User: How can a small helical binder cover a site on the Asticcacaulis ribonuclease VapC where greasy side chains lie among charges and backbone groups that would otherwise bond to water?

Target: MMVIDSSALIALVQKEVTAEACTAAIAAADRLFLSAAVLAEVSVVAGHRGFLPQLQVLMNQMDIEVIPVDEHTAELVTAAYMVWGKGRHKAGLNLMDCFSYVTAKSLDCPLLFVGNDFSQTDIVSAL

Starting binder: MRESRSRRAERRRAIISLVVYADEIQDALFPPTMSREEKLRELSEYFDRYGPEALFELFRRAI

The predicted pose of the binder on its target:
Amino acid sequence: MMVIDSSALIALVQKEVTAEACTAAIAAADRLFLSAAVLAEVSVVAGHRGFLPQLQVLMNQMDIEVIPVDEHTAELVTAAYMVWGKGRHKAGLNLMDCFSYVTAKSLDCPLLFVGNDFSQTDIVSAL
Amino acid sequence: MRESRSRRAERRRAIISLVVYADEIQDALFPPTMSREEKLRELSEYFDRYGPEALFELFRRAI
């Protein structure tokens, strides 16, 4: 099981240096998860940058399970932000990062991400 | 139908390759007079008919 952050999908589609590592991790995982909030985030980025059809193919063809956002999720995200958020911790997670964080922690599985967003937290990296 | 671990991994690599290199492959494999929708249909049919390893080979030849 593995949760995908928006940073990994962007790196993959835009052929960043980490794209091969992200491909290998996605290929090897049994189940793939994405927060509905993070799907919205990456979909907006994809629309702005011109790769929304590509993102839709990935979502439709790889059986990525979308995790809904409910009130309990909002409570967990708030708690995560108060621990790791900008102005509170050196990790400096933004609000959207907290949706990926909470999804990975709630499912007790690694998070696939690129960059330093989560490196100062207790999240387990999928890379 | 259940996929084996190995078959699932190859299918995912093939899907990612199709997505990431779709423009390059379309330009290399199809005449510019073919519509974008028809090019994508042909690639999808190839993927469905011949499977992920044949798709990887197609990408390697096109790159």
């Amino acid at each position: 099981m593995m949760v995908i952050d928006s940073s990994a999908l962007i790196a993959l589609v835009q052929k960043e240096v980490t794209a091969e590592a992200c491909t290998a991790a996605i290929a090897a995982a049994d189940r793939l998860f994405l927060s509905a909030a993070v799907l919205a985030e990456v979909s907006v980025v994809a629309g702005h940058r011109g790769f929304l059809p590509q993102l839709q193919v990935l979502m439709n063809q790889m059986d990525i399970e979308v995790i809904p956002v409910d009130e309990h999720t909002a409570e967990l995200v708030t708690a995560a932000y108060m621990v790791w958020g900008k102005g509170r911790h050196k990790a400096g997670l933004n609000l959207m990062d907290c949706f990926s964080y909470v999804t990975a922690k709630s499912l007790d599985c690694p998070l696939l991400f690129v960059g330093n967003d989560f490196s100062q937290t207790d999240i387990v990296s999928a890379l | 139908m259940r996929e084996s671990r190995s078959r699932r991994a190859e299918r995912r690599r093939a899907i990612i390759s199709l997505v990431v290199y779709a423009d390059e492959i379309q330009d290399a494999l199809f005449p510019p007079t073919m519509s974008r929708e028809e090019k994508l249909r042909e690639l999808s049919e190839y993927f469905d008919r011949y499977g992920p390893e044949a798709l990887f080979e197609l990408f390697r030849r096109a790159i």

Expert: It has to bury nonpolar surface while making up for the hydrogen bonds it displaces. All structures and outcomes here are predictions, so experiments might show something different.

User: In the binder, what about arginine 8 to alanine, arginine 11 to leucine, arginine 12 to glutamate and tyrosine 21 to lysine?

Expert: This mutant is predicted to impair binding severely, and has no reliable pose. Originally, Arg11 hydrogen-bonds to target Gln61, and Arg12 to the target backbone at Ile26, Ala29 and Asp30. Glutamate cannot donate such bonds, one plausible cause. The starting design remains the baseline, the best so far, on which each mutant is built.

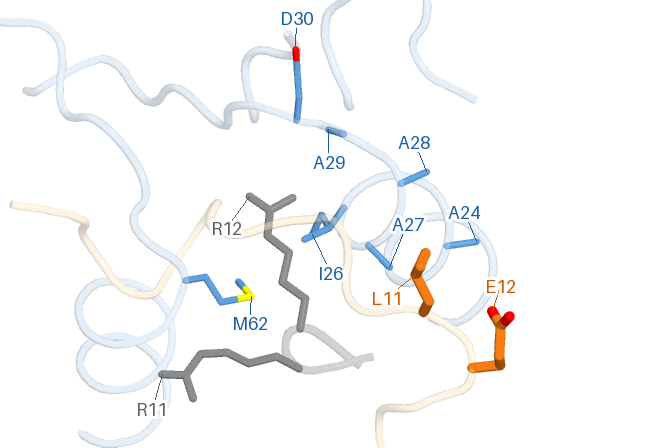
Arginine 12 to glutamate and arginine 11 to leucine on the earlier pose, old side chains gray and new orange, with target Ile26, Ala29 and Asp30 in blue. Throughout, dashed lines are the polar contacts of just the one model drawn; the discussion ignores those that don't recur across predictions.

User: Arginine 13 to isoleucine, valine 20 to threonine and phenylalanine 47 to leucine?

Expert: Together they are computed to be favorable, and carry forward. Ile13 still rests on target Ala27. Thr20 keeps a backbone hydrogen bond to target Lys15 and adds packing against target Leu12 and Val13. Leu47 makes no lasting contact, though binder Leu40 now meets target Gln54.

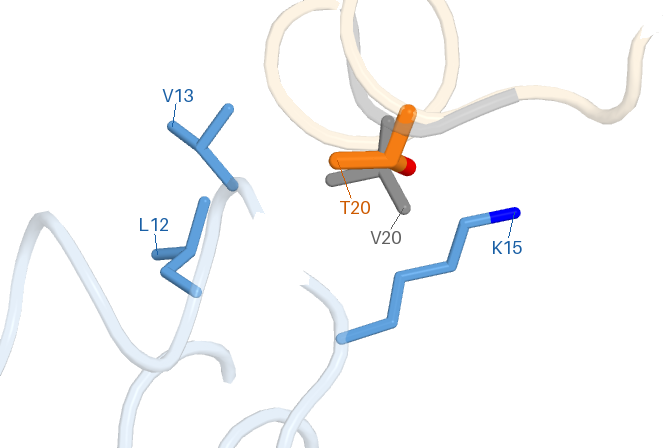
Valine 20 to threonine beside target Leu12, Val13 and Lys15.

User: Alanine 22 to leucine, isoleucine 25 to valine, serine 44 to histidine and alanine 62 to arginine?

Expert: These are predicted to improve binding greatly, giving a new baseline. Where small residues only grazed the target, Leu22 reaches its Pro53, Gln54 and Val57, and His44 its Val57 and Asn60, probably burying more surface. The other two lie off the interface. Binder Arg11 and Arg12 also gain salt bridges to target Asp63.

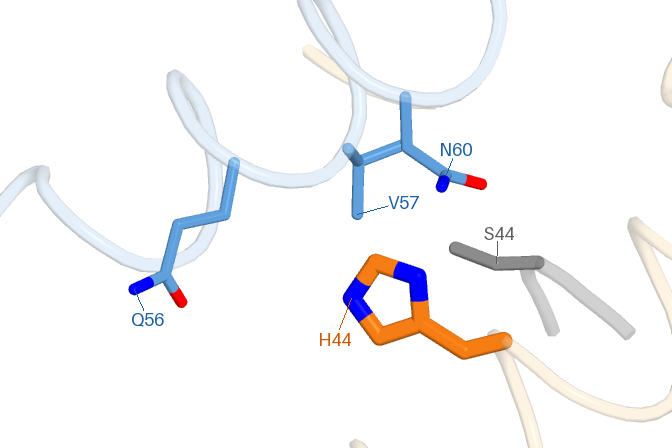
Serine 44 to histidine on the new pose, near target Gln56, Val57 and Asn60.

User: Arginine 8 to glutamine, alanine 9 to glutamate, leucine 22 to valine and proline 52 to serine?

Expert: The set is computed to be strongly unfavorable, leaving the pose uncertain. Removing a positive charge beside target Asp30 and adding a negative one nearby may hurt, as may shortening Leu22.

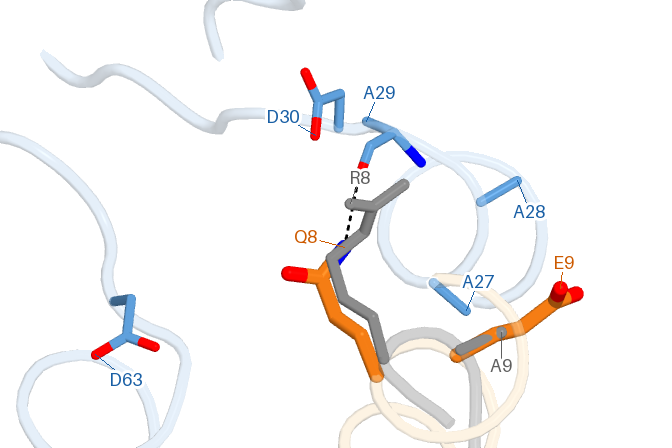
Arginine 8 to glutamine and alanine 9 to glutamate near target Ala27 and Asp30.

User: What does glutamate 53 to valine do?

Expert: It is predicted to improve binding and joins the baseline. Neither residue steadily touches the target, so contacts do not explain the gain.

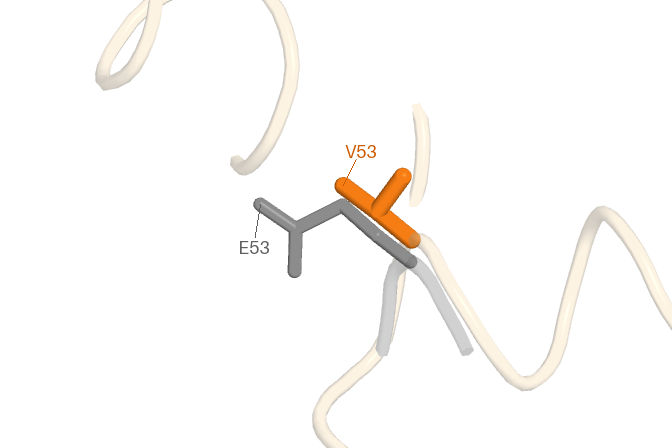
Glutamate 53 to valine, with no target residue nearby.

User: Leucine 18 to isoleucine, tyrosine 21 to asparagine, alanine 28 to valine and phenylalanine 56 to tyrosine?

Expert: This combination is computed to be favorable and is kept. Position 21 still only brushes target Lys15 and the others have no regular target partner, leaving the reason unclear.

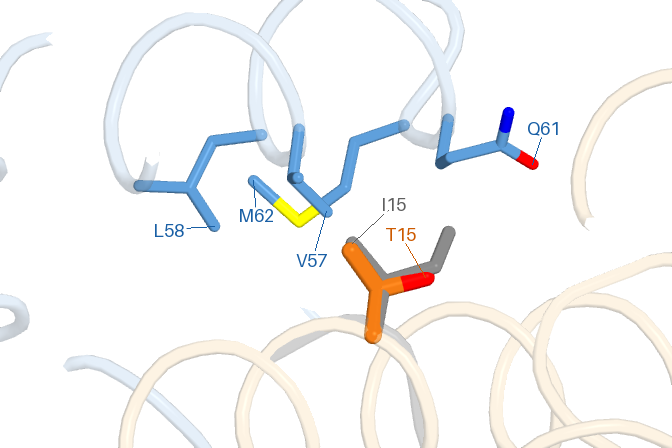
Isoleucine 15 to threonine near target Val57, Leu58, Gln61 and Met62.

User: And isoleucine 15 to threonine, which comes before those four substitutions, on the baseline that has just gained Val53?

Expert: That is predicted to impair binding, so Ile15 stays when the four are added. Threonine keeps the contacts with target Leu58, Gln61 and Met62 and adds Val57, but its hydroxyl probably suits this largely nonpolar patch poorly.

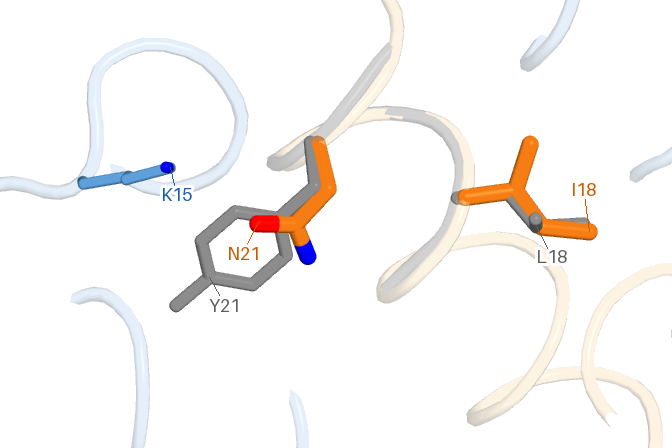
Tyrosine 21 to asparagine and leucine 18 to isoleucine, with target Lys15.

User: With those four in place, what about arginine 8 to methionine, arginine 12 to glutamate, isoleucine 16 to threonine and leucine 22 to lysine?

Expert: They are computed to be highly unfavorable, and no dependable pose emerges. Both arginines had bonded to the target backbone, while Ile16 lay against target Leu12, Thr23 and Met62. Losing those donors and making two packing residues polar could each contribute.

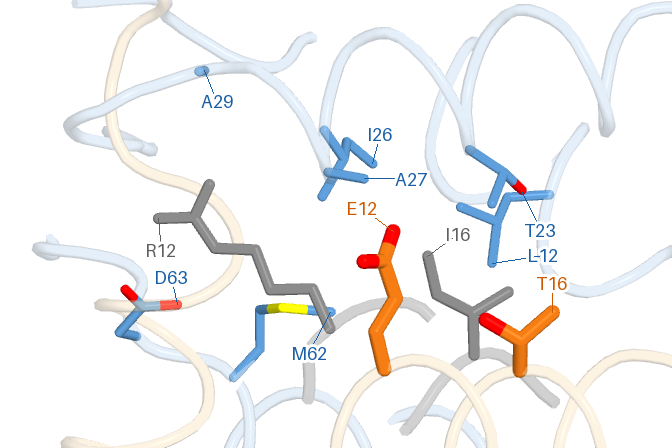
Arginine 12 to glutamate and isoleucine 16 to threonine on the earlier pose, near target Ile26, Met62 and Asp63.

User: Arginine 12 to tyrosine, isoleucine 13 to phenylalanine, asparagine 21 to phenylalanine and histidine 44 to methionine?

Expert: This mutant is predicted to impair binding sharply. Tyr12 preserves the packing, but trades arginine's backbone bonds and salt bridge for a bond to the backbone of target Asp63. Met44 loses the hydrogen bond to target Asn60. Phe13's added contact with target Thr23 apparently cannot compensate.

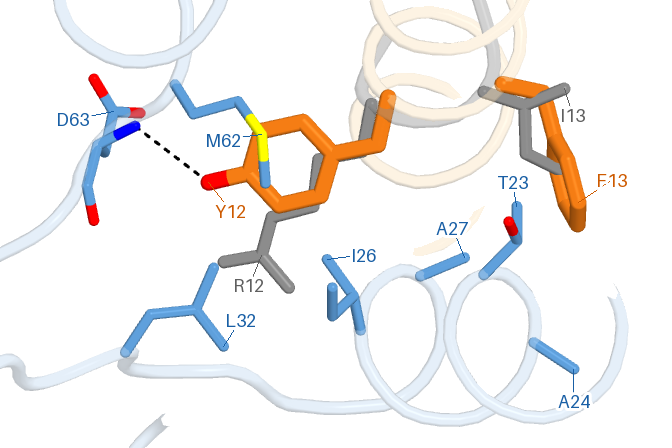
Arginine 12 to tyrosine and isoleucine 13 to phenylalanine near target Thr23, Ala27 and Asp63.

User: Threonine 20 to valine, histidine 44 to arginine, glutamate 45 to arginine and leucine 58 to glutamate?

Expert: The net effect is computed to be about neutral, so the baseline stands. Val20 packs like threonine without the bond to target Lys15, and Arg44 leaves target Val57 and Asn60 to bond with Gln56. The others lie off the interface.

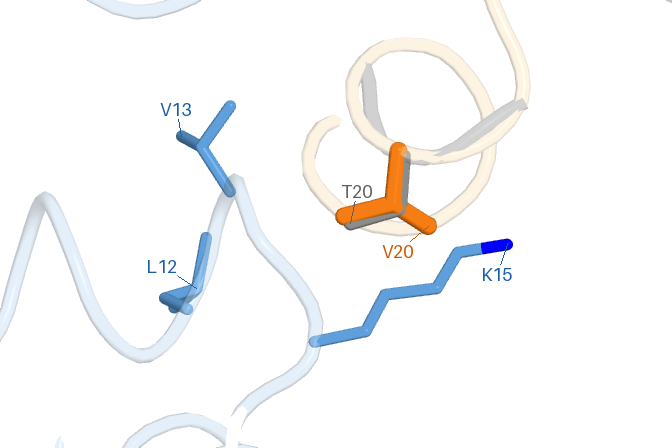
Threonine 20 to valine beside target Leu12, Val13 and Lys15.

User: Isoleucine 16 to valine?

Expert: Predicted binding hardly changes, and isoleucine stays. Valine holds target Leu12 and Thr23 but loses Met62, suggesting that contact is dispensable.

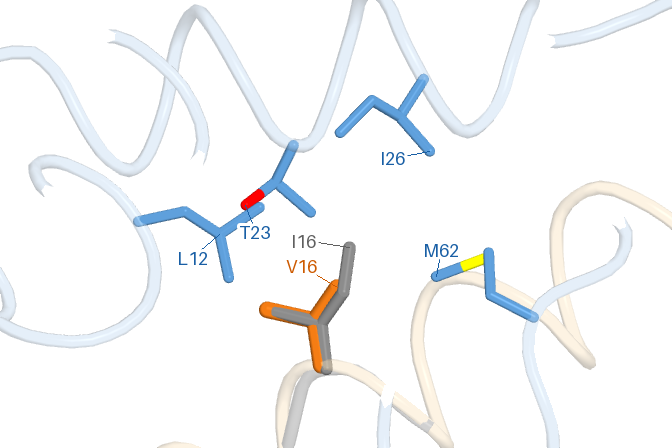
Isoleucine 16 to valine near target Leu12, Thr23 and Met62.

User: Serine 6 to threonine, isoleucine 15 to leucine and threonine 20 to alanine?

Expert: These are computed to be roughly neutral and are not adopted. Leu15 keeps isoleucine's partners, and Thr6 has none. Ala20 loses target Leu12 and the bond to target Lys15, perhaps offset by binder Asn21 bonding to that lysine.

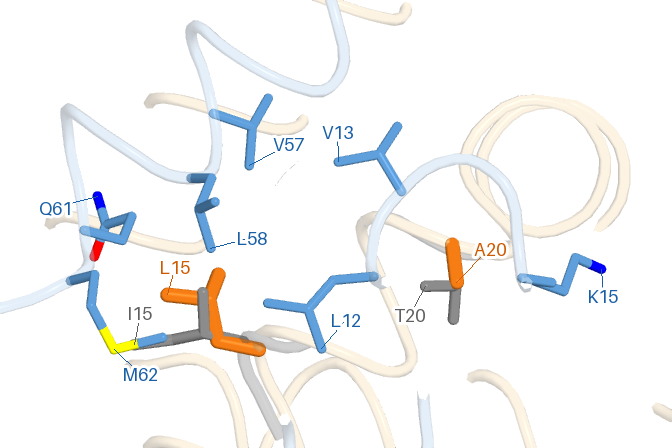
Isoleucine 15 to leucine and threonine 20 to alanine near target Lys15, Leu58 and Met62.

User: Valine 19 to tyrosine?

Expert: This substitution alone is predicted to impair binding greatly. Valine nestles among target Val13, Gln54, Val57 and Leu58. The ring probably crowds that space: contact with Val13 disappears, as does binder Arg12's salt bridge.

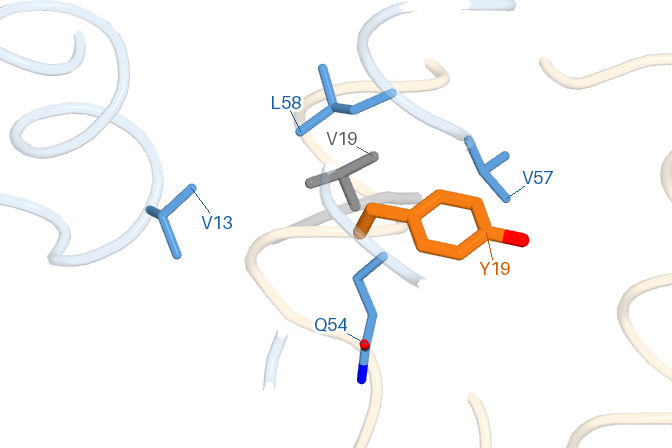
Valine 19 to tyrosine among target Val13, Gln54, Val57 and Leu58.

User: And valine 19 to alanine?

Expert: Binding is predicted to stay about level, and valine remains. Alanine retains only target Val57 and Leu58, so spare room seems better tolerated than bulk.

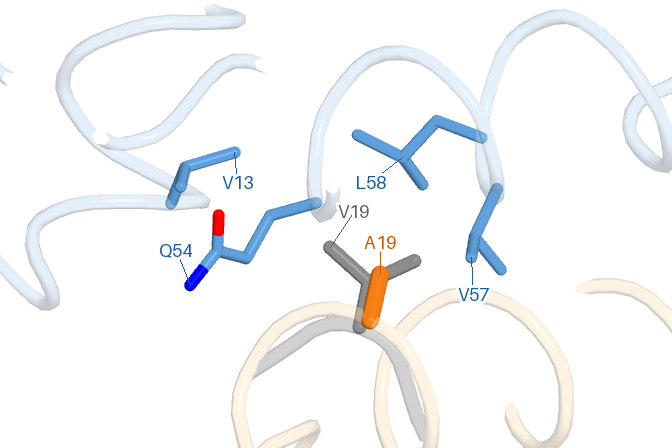
Valine 19 to alanine among target Val13, Gln54, Val57 and Leu58.

User: Arginine 8 to isoleucine, valine 19 to leucine, leucine 22 to methionine and leucine 47 to methionine?

Expert: The group is computed to be unfavorable. Both methionines maintain packing, but Ile8 gives up target Ala29 and Asp30, and Leu19 loses target Val13. Either change might be responsible.

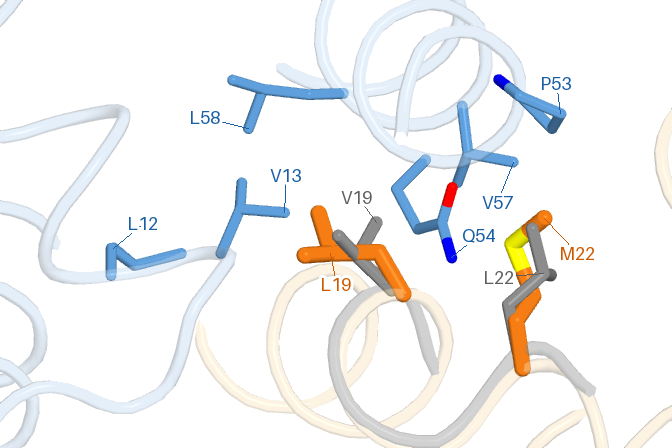
Valine 19 to leucine and leucine 22 to methionine near target Pro53, Gln54 and Val57.

User: Isoleucine 13 to methionine, leucine 43 to glutamate and aspartate 48 to glutamate?

Expert: They are predicted to impair binding. Met13 adds target Thr23, but Glu48 loses the hydrogen bond to target Asn60. Glu43 puts a charge near target Val57, possibly explaining why binder Leu22 and His44 lose contact with that valine.

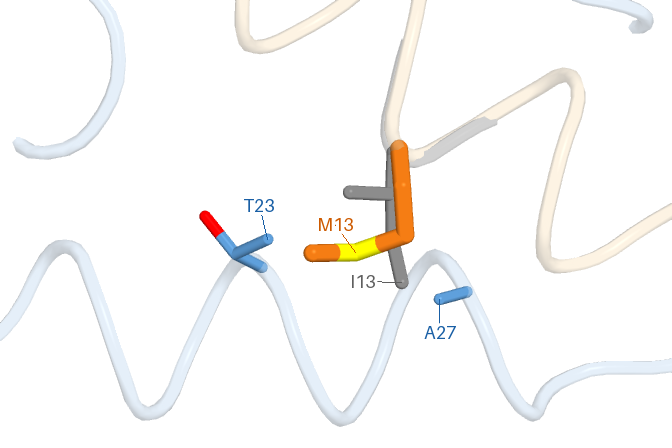
Isoleucine 13 to methionine beside target Thr23 and Ala27.

User: Which design comes out best?

Expert: The baseline completed by Ile18, Asn21, Val28 and Tyr56, predicted to bind far better than the start: MRESRSRRAERRIAIISIVTNLDEVQDVLFPPTMSREEKLRELHEYLDRYGPVALYELFRRRI

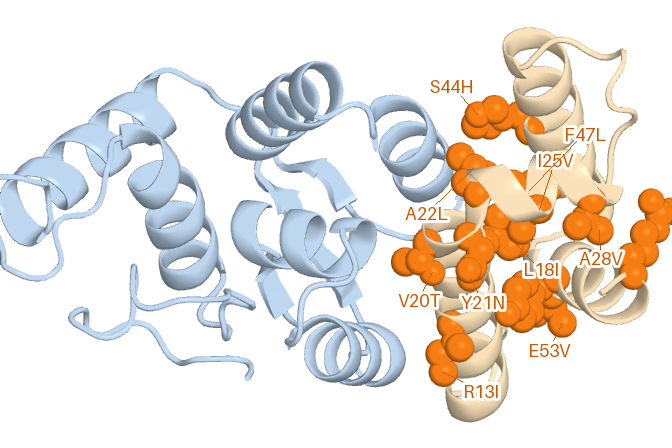
The final complex, target pale blue and binder pale orange, with changed side chains as orange spheres.

User: So what does this target want?

Expert: The predictions favor a nonpolar helical face bordered by hydrogen-bonding groups. On the binder, that means arginines at 8, 11 and 12 for the target's exposed backbone and Asp63, aliphatic side chains at 15 and 16, and a small one at 19. Leu22 and His44 covering target Val57, and Asp48 bonding to target Asn60 and Gln61, also appear useful, though none is tested alone. Position 20 seems tolerant. The predictions argue against threonine at 15 and bulk at 19 and, from combined substitutions only, against replacing Arg8 or Arg12.